Student: Which surface of Prp, the ribosomal processing cysteine protease from Erysipelotrichaceae, does this nanobody cover? Both chains are numbered sequentially, with no antibody numbering scheme.

Target: MIYVYLNQKDRQIGSVKITGHADSTTETLDLVCAEVSAVSVGILNAIDTLCEGSCLIQMESGFVSIEVQSNSDTLQIILKTLVIQLETIINTNKKYIKMIRREV

Starting binder: QVKLEESGGGLVQAGGSLRLSCAASGRTFRIVITGWFRQTPGKERELVAAIYSMFGNTHYADSVKGRFTISRDNAKSTVYLQMNSLKPEDTAVYYCAAIGFPGLKEYWGPGTQVTVSS

A model of the two together, with the target as the first chain:
């Protein structure tokens, strides 16, 4: 099971956290993990290229964390794009991935 | 930034096993993918196996599927390649490589020789 934790305030994203593990006994979960990994790595590279230094990024096994340190309109577009892509994956994979939204 | 160091190479008879280790130091929390590559003289490096940091997804070259296993120990910042049922054609220099932030830069170890005798 993959969990996406989204913290927002006034429609501005403050953090995105993604947790979970691949399970080699479940081929569909492995595919969903590959999709989420591809989207997340692409967005992390976009943040690093277009908004260098704007986020505290942590990546460990089963955990990715993006915390906004220096906000901008460009960064928010990138983060909202990540959320839209994750929602796209969720819509066809609700058994394997879930988003948890928190207004802070 | 990130430094990689391989160990565990050596000489082994066909049908035998070896376990390679890749120890990472420095800013290892930024690593996205760790992989093993191999190269024989006069040929291009080829990907053998890779593991993703996020979910631990693995990928294997067709030539090693079912024989090799990549795994990761986050507490030790170490990635392993368990090589079973070794064949003479597995003889190569094996390189550990990592891709990480910022900029998805490539980091490479110096390589370790694996020799499989018939």
């Amino acid at each position: 099971m993959i969990y996406v934790y989204l913290n927002q305030k006034d429609r501005q994203i403050g953090s995105v956290k993604i947790t979970g593990h691949a399970d080699s006994t479940t081929e569909t979960l492995d595919l969903v993990c590959a999709e989420v990994s591809a989207v997340s790595v692409g967005i992390l590279n976009a943040i690093d290229t277009l908004c260098e230094g704007s986020c505290l990024i942590q990546m460990e096994s089963g955990f990715v964390s993006i915390e906004v340190q220096s906000n901008s309109d460009t960064l928010q577009i990138i983060l909202k794009t990540l959320v839209i892509q994750l929602e796209t994956i969720i819509n066809t994979n609700k058994k394997y991935i879930k988003m948890i939204r928190r207004e802070v | 930034q990130v430094k990689l160091e391989e160990s565990g190479g050596g000489l082994v008879q066909a049908g035998g096993s070896l376990r390679l280790s890749c120890a990472a130091s420095g800013r290892t929390f930024r690593i996205v993918i760790t992989g093993w590559f191999r190269q024989t003289p006069g040929k291009e490096r080829e990907l053998v196996a890779a593991i993703y940091s996020m979910f631990g997804n693995t990928h294997y070259a067709d030539s090693v599927k079912g024989r090799f296993t990549i795994s990761r120990d986050n507490a030790k910042s170490t990635v392993y390649l368990q090589m079973n049922s070794l064949k003479p054609e597995d003889t190569a220099v094996y390189y550990c490589a990592a891709i990480g932030f910022p900029g998805l830069k490539e980091y490479w170890g110096p390589g370790t020789q694996v020799t499989v005798s018939s």

Tutor: It covers a helical face running from target D30 to D48, plus neighboring strands and loops around I18 and from I57 to V64. All structures and binding outcomes here are predictions from modeled complexes, not measurements. Each step alters the reference, the best design so far.

Student: Is the binder replacement N57G, in CDR2, likely to hurt the interaction?

Tutor: No, it is predicted to help, and becomes the reference. N57 only grazes the target around D30, C33 and A34, as does glycine. The change lies nearby: binder Y52 gains packing on target A34, A38 and V41, while binder M54 leaves I18, S37 and S40. Removing the side chain may let the loop settle differently.

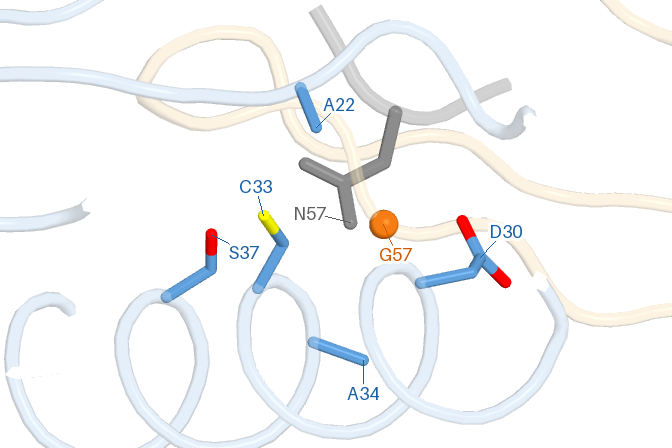
N57G beside target D30, C33 and A34, with the old side chain gray, the new one orange and target residues blue. The close-ups each come from a single predicted structure, whose polar contacts are dashed; some don't hold up in repeat predictions, and the text doesn't count them.

Student: How does F55L, also in CDR2, compare with the reference?

Tutor: It probably underperforms by a wide margin. F55 rests against target I18, T19, V36, S37, G62, F63 and V64, a largely nonpolar patch. With leucine, no reliable binding arrangement emerges. The smaller side chain may fill that patch poorly in this setting.

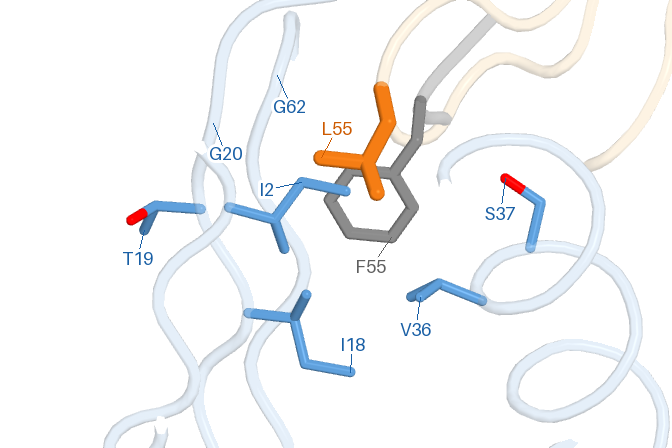
F55L with target I18, V36, S37 and G62.

Student: Is F101N, in CDR3, an improvement?

Tutor: No, a predicted regression. F101 packs against target L44, N45 and M59, whereas asparagine only skims V41, L44 and N45. A short polar side chain seems a poor substitute for a ring against leucine and methionine.

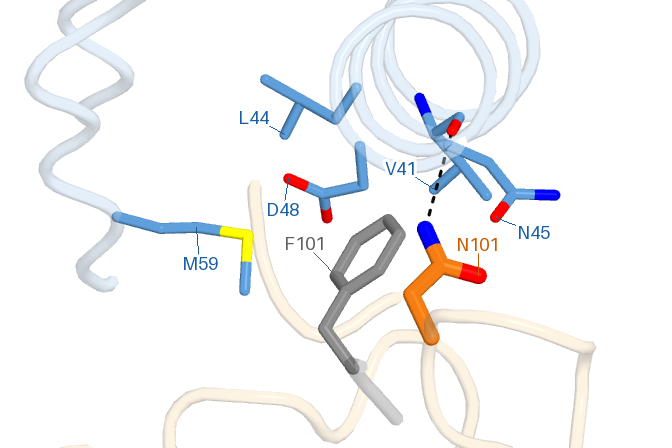
F101N with target V41, L44, N45 and M59.

Student: After F55L with G57E, does the binder attach better?

Tutor: No, it is predicted to attach far less well. Neither the packing of F55 nor the light contact of G57 has a dependable modeled counterpart. Glutamate could repel target D30, but F55L alone already does comparable damage.

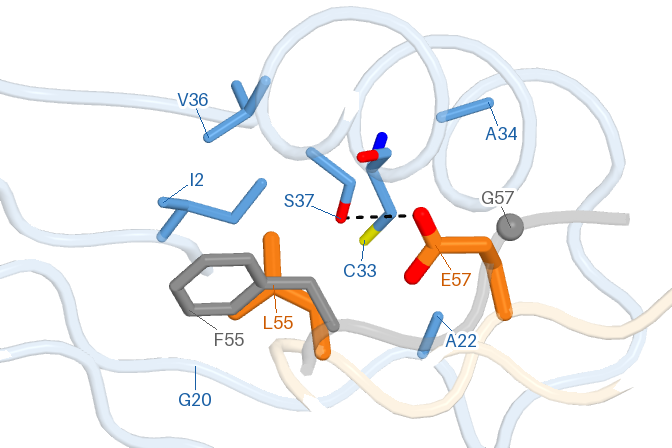
F55L and G57E with target C33, A34, V36 and S37.

Student: Is R30T in CDR1, together with Y52N in CDR2, likely to hurt?

Tutor: Yes, probably badly. In the reference, R30 leans on target M59 and Y52 covers A34, S37, A38 and V41. The variant's placement is uncertain. Both side chains get shorter, and this step cannot apportion the loss.

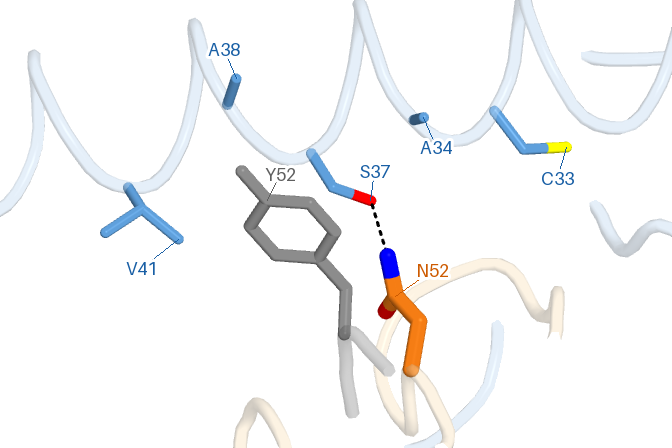
Y52N with target A34, S37, A38 and V41.

Student: How do F55N and F101Y together compare with the reference?

Tutor: They probably fall far below it, with no credible docking. Asparagine puts a polar amide where F55 meets target I18 and V64, while tyrosine adds a hydroxyl near L44 and M59. The first is the more drastic change, but neither is isolated.

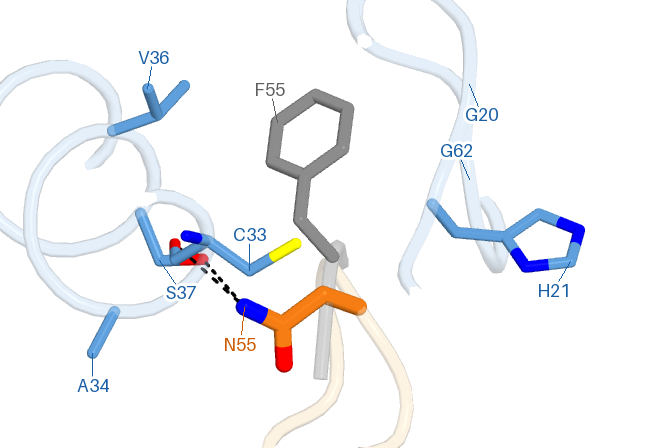
F55N with target V36, S37 and G62.

Student: Is Y52F with G57S an improvement?

Tutor: No, a large predicted regression, leaving the binder's position unresolved. Y52F keeps the ring that lies on the target helix but drops its hydroxyl, and G57S adds a side chain near target D30 and C33. Either modest change could be responsible.

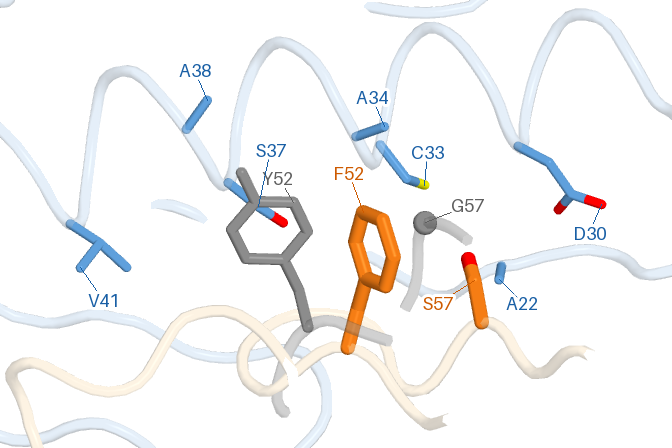
Y52F and G57S with target D30, C33, A34 and A38.

Student: Does the binder attach better with Y52N alone?

Tutor: No, far less well in the prediction, again without a trustworthy complex. So this replacement does the damage even without R30T. The small target residues A34, S37 and A38 offer a shallow surface that tyrosine can presumably cover and asparagine cannot.

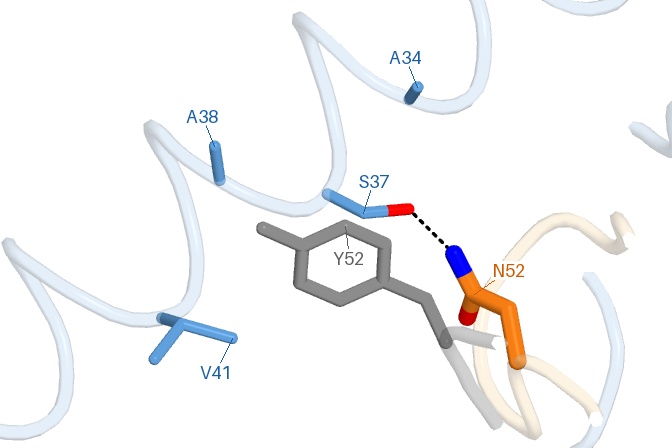
Y52N with target A34, S37, A38 and V41.

Student: Is F55Q likely to hurt?

Tutor: Yes, severely, by prediction, and no clear binding mode remains. Glutamine is longer than asparagine but still polar, which probably suits target I18, V36 and V64 poorly.

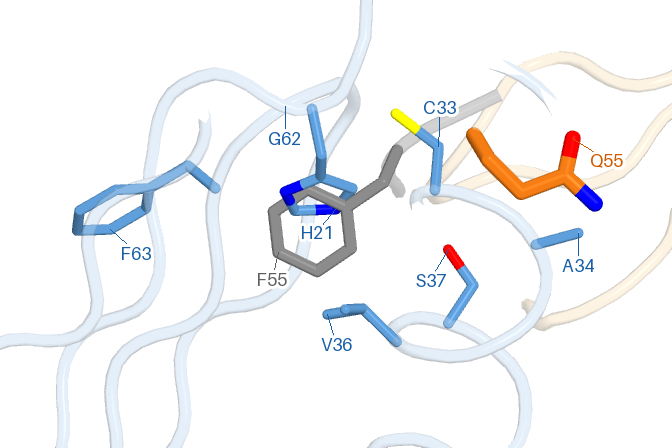
F55Q with target V36, G62 and F63.

Student: How does Y52F with G57N compare?

Tutor: It probably underperforms greatly, and its contacts cannot be read reliably. It restores the starting asparagine near target D30 and removes the tyrosine hydroxyl over the helix. Both Y52F variants also give up G57, so the hydroxyl's importance stays unsettled.

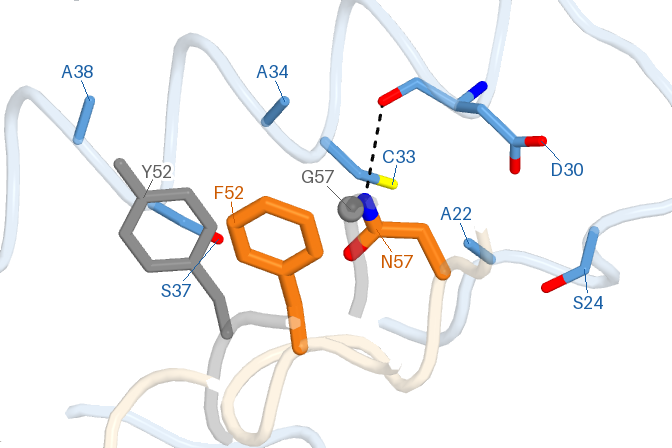
Y52F and G57N with target D30, A34, S37 and A38.

Student: Is F29S in CDR1, with G103R in CDR3, an improvement?

Tutor: Yes, a predicted improvement, and both carry forward. Position 29 just brushes target M59 before and after. G103 hardly reaches target D48, whereas R103 makes a backbone hydrogen bond to it and a salt bridge with E52. Binder R72 loses its hydrogen bond to target S61. Pairing arginine with that acidic edge plausibly explains the gain, though F29S may contribute.

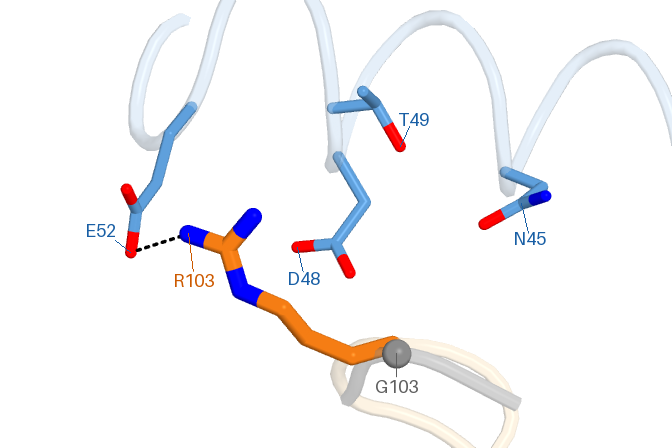
G103R with target D48 and E52.

Student: After S29A and, in CDR2, G56F, does it attach better?

Tutor: No, it is expected to attach much less well. Position 29 still only brushes target M59. The backbone of G56 hydrogen-bonds to target S37, but F56 loses that bond and merely grazes S61. Binder Y52 also leaves A34, and binder T58 loses its hydrogen bond to D30. A bulky ring may distort the loop, although G56F is not tested alone.

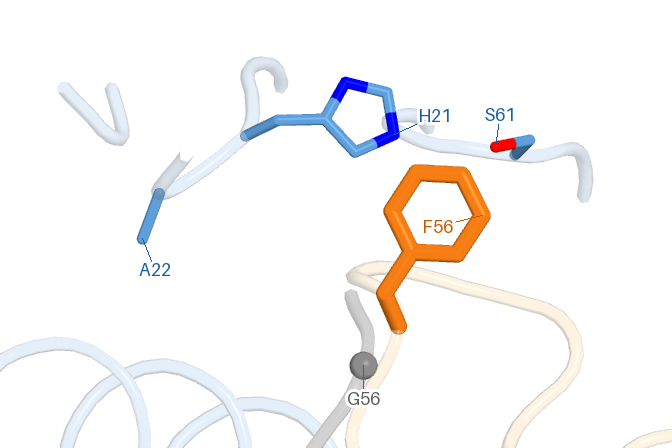
G56F with target H21, A22 and S61.

Student: Is F55L likely to hurt on this newer reference?

Tutor: Yes, it likely does, though less than before. Leucine keeps target V36 and G62, trades I18, T19, F63 and V64 for G20 and C33, and makes a backbone hydrogen bond with A22. Binder G56 loses its bond to S37. Here leucine apparently shifts away from the strands and disturbs its neighbor.

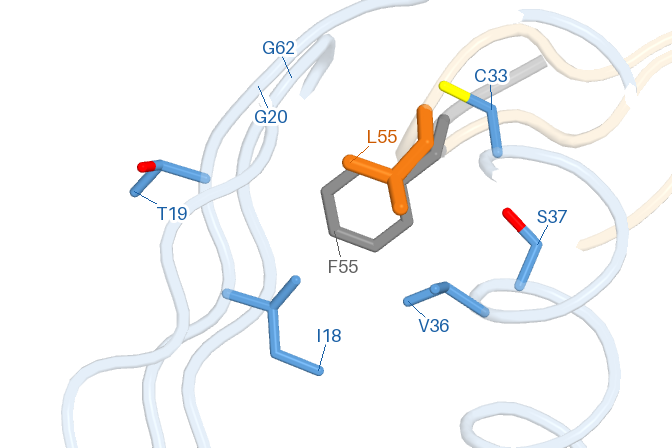
F55L with target I18, G20, C33 and V36.

Student: How does G56L with G57F compare?

Tutor: It probably does far worse, and the model finds no convincing fit. The glycines lie close to the target helix, with G56 bonded to S37 and G57 near D30, C33 and A34. Two bulky side chains could crowd that space or restrict the backbone.

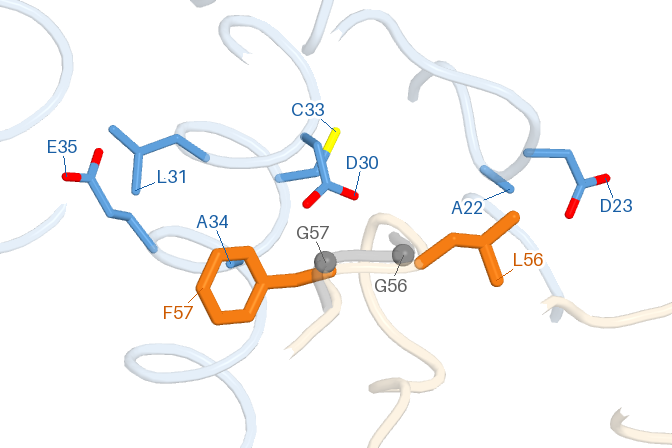
G56L and G57F, laid onto the earlier design's pose, with target D30, C33 and A34.

Student: Is M54F, in CDR2, an improvement?

Tutor: No, predicted binding is about the same, so the reference stays. Like methionine, phenylalanine packs on target M59 and V64 and keeps a backbone hydrogen bond with G62, though it loses L44. Either nonpolar side chain seems to serve.

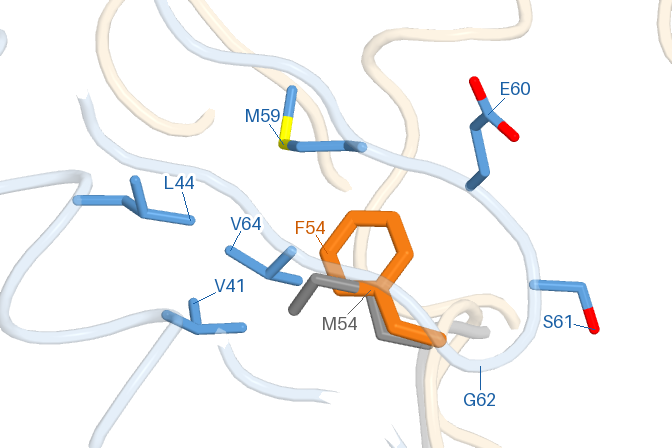
M54F with target L44, M59, G62 and V64.

Student: After F55R and, in CDR3, P102I, does it attach better?

Tutor: No, far less well by prediction, with no dependable pose. Arginine brings a charge to the nonpolar patch around target I18 and V64. P102 has little contact with target D48, but proline may shape CDR3, so either replacement could matter.

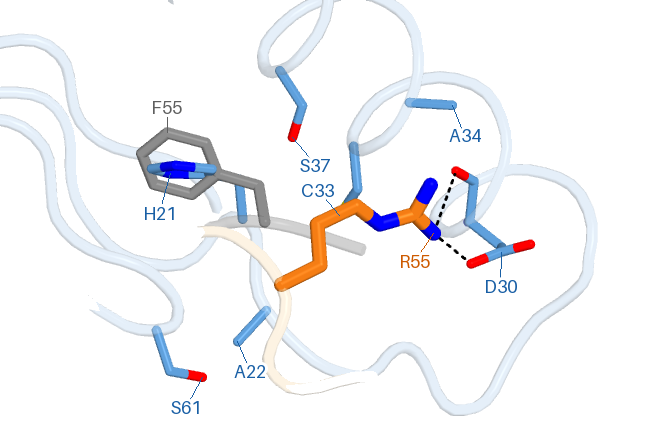
F55R with target C33, A34 and S37.

Student: Is Y52T likely to hurt?

Tutor: Yes, it likely hurts a great deal. Threonine keeps no lasting contact where tyrosine covers target A34 through V41. Binder M54 picks up V41 and F55 picks up C33 and S37, but hydrogen bonds from binder G56, T58 and N74 to target S37, D30 and S61 disappear. This suggests the large ring helps position the whole loop.

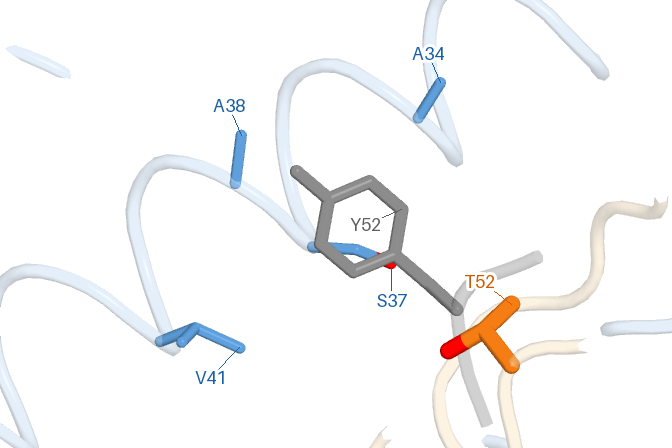
Y52T with target A34, S37, A38 and V41.

Student: How does G100V, in CDR3, compare?

Tutor: It probably outperforms the reference, and takes its place. Neither glycine nor valine holds a contact with the target, but neighboring F101 gains packing on target D48 and I57 while leaving N45. Valine may restrict the loop and redirect that ring.

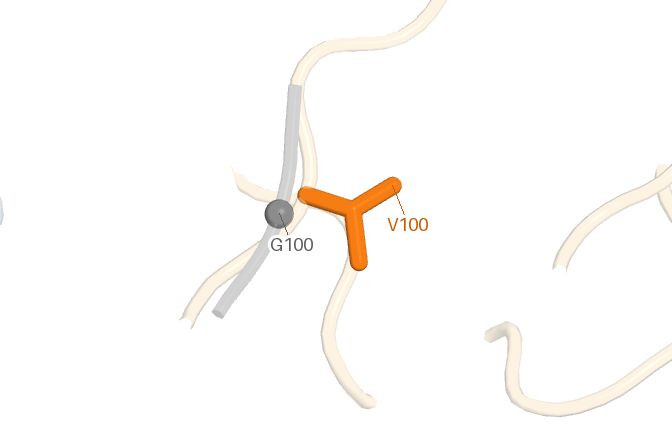
G100V, with no target residue close enough to be drawn.

Student: Is M54F together with F55L an improvement?

Tutor: Yes, a predicted improvement, and both are kept. F54 retains target M59 and the backbone bond with G62, exchanging V41 and V64 for E60. L55 holds I18, F63 and V64 while giving up T19, V36 and G62. Separately, on earlier references, M54F is neutral and F55L harmful. They may fit better as a pair, or V100 may matter; the contacts alone do not explain the gain.

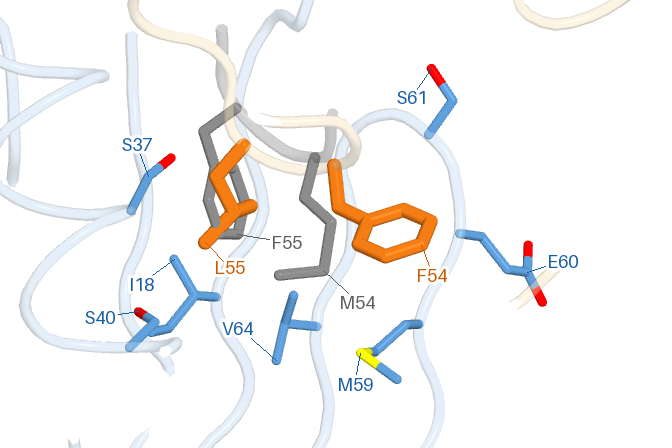
M54F and F55L with target I18, M59, E60 and V64.

Student: Which design is best overall?

Tutor: That one, carrying F29S, M54F, F55L, N57G, G100V and G103R. It is predicted to bind far better than the start, with a confidently modeled interface.

Final binder: QVKLEESGGGLVQAGGSLRLSCAASGRTSRIVITGWFRQTPGKERELVAAIYSFLGGTHYADSVKGRFTISRDNAKSTVYLQMNSLKPEDTAVYYCAAIVFPRLKEYWGPGTQVTVSS

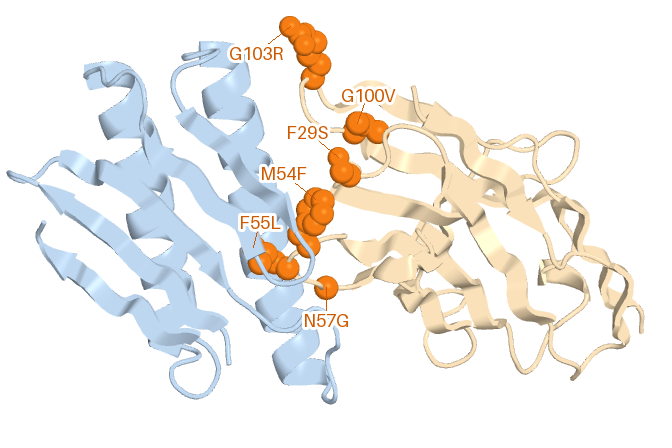
The whole final complex, with the target pale blue, the binder pale orange and side chains that differ from the start as orange spheres.

Student: What does this target want from a binder?

Tutor: The predictions favor nonpolar packing bordered by polar contacts. In CDR2, they favor tyrosine at 52 over target A34, S37, A38 and V41, and hydrophobic residues at 54 and 55 against M59, I18, F63 and V64. Leucine at 55 comes out ahead only alongside F54 and V100. Glycines at 56 and 57 suit the close approach to the helix.

In CDR3, they favor valine at 100, phenylalanine at 101 against target L44, I57 and M59, and arginine at 103 near E52. The best model also has hydrogen bonds from binder R30, T58 and N74 to target I57, D30 and S61, respectively.

They argue against small polar residues at 52 and 101, and glutamine at 55. Other polar or charged residues at 55, and bulk at 56 or 57, also look unfavorable, though they appear only in paired replacements.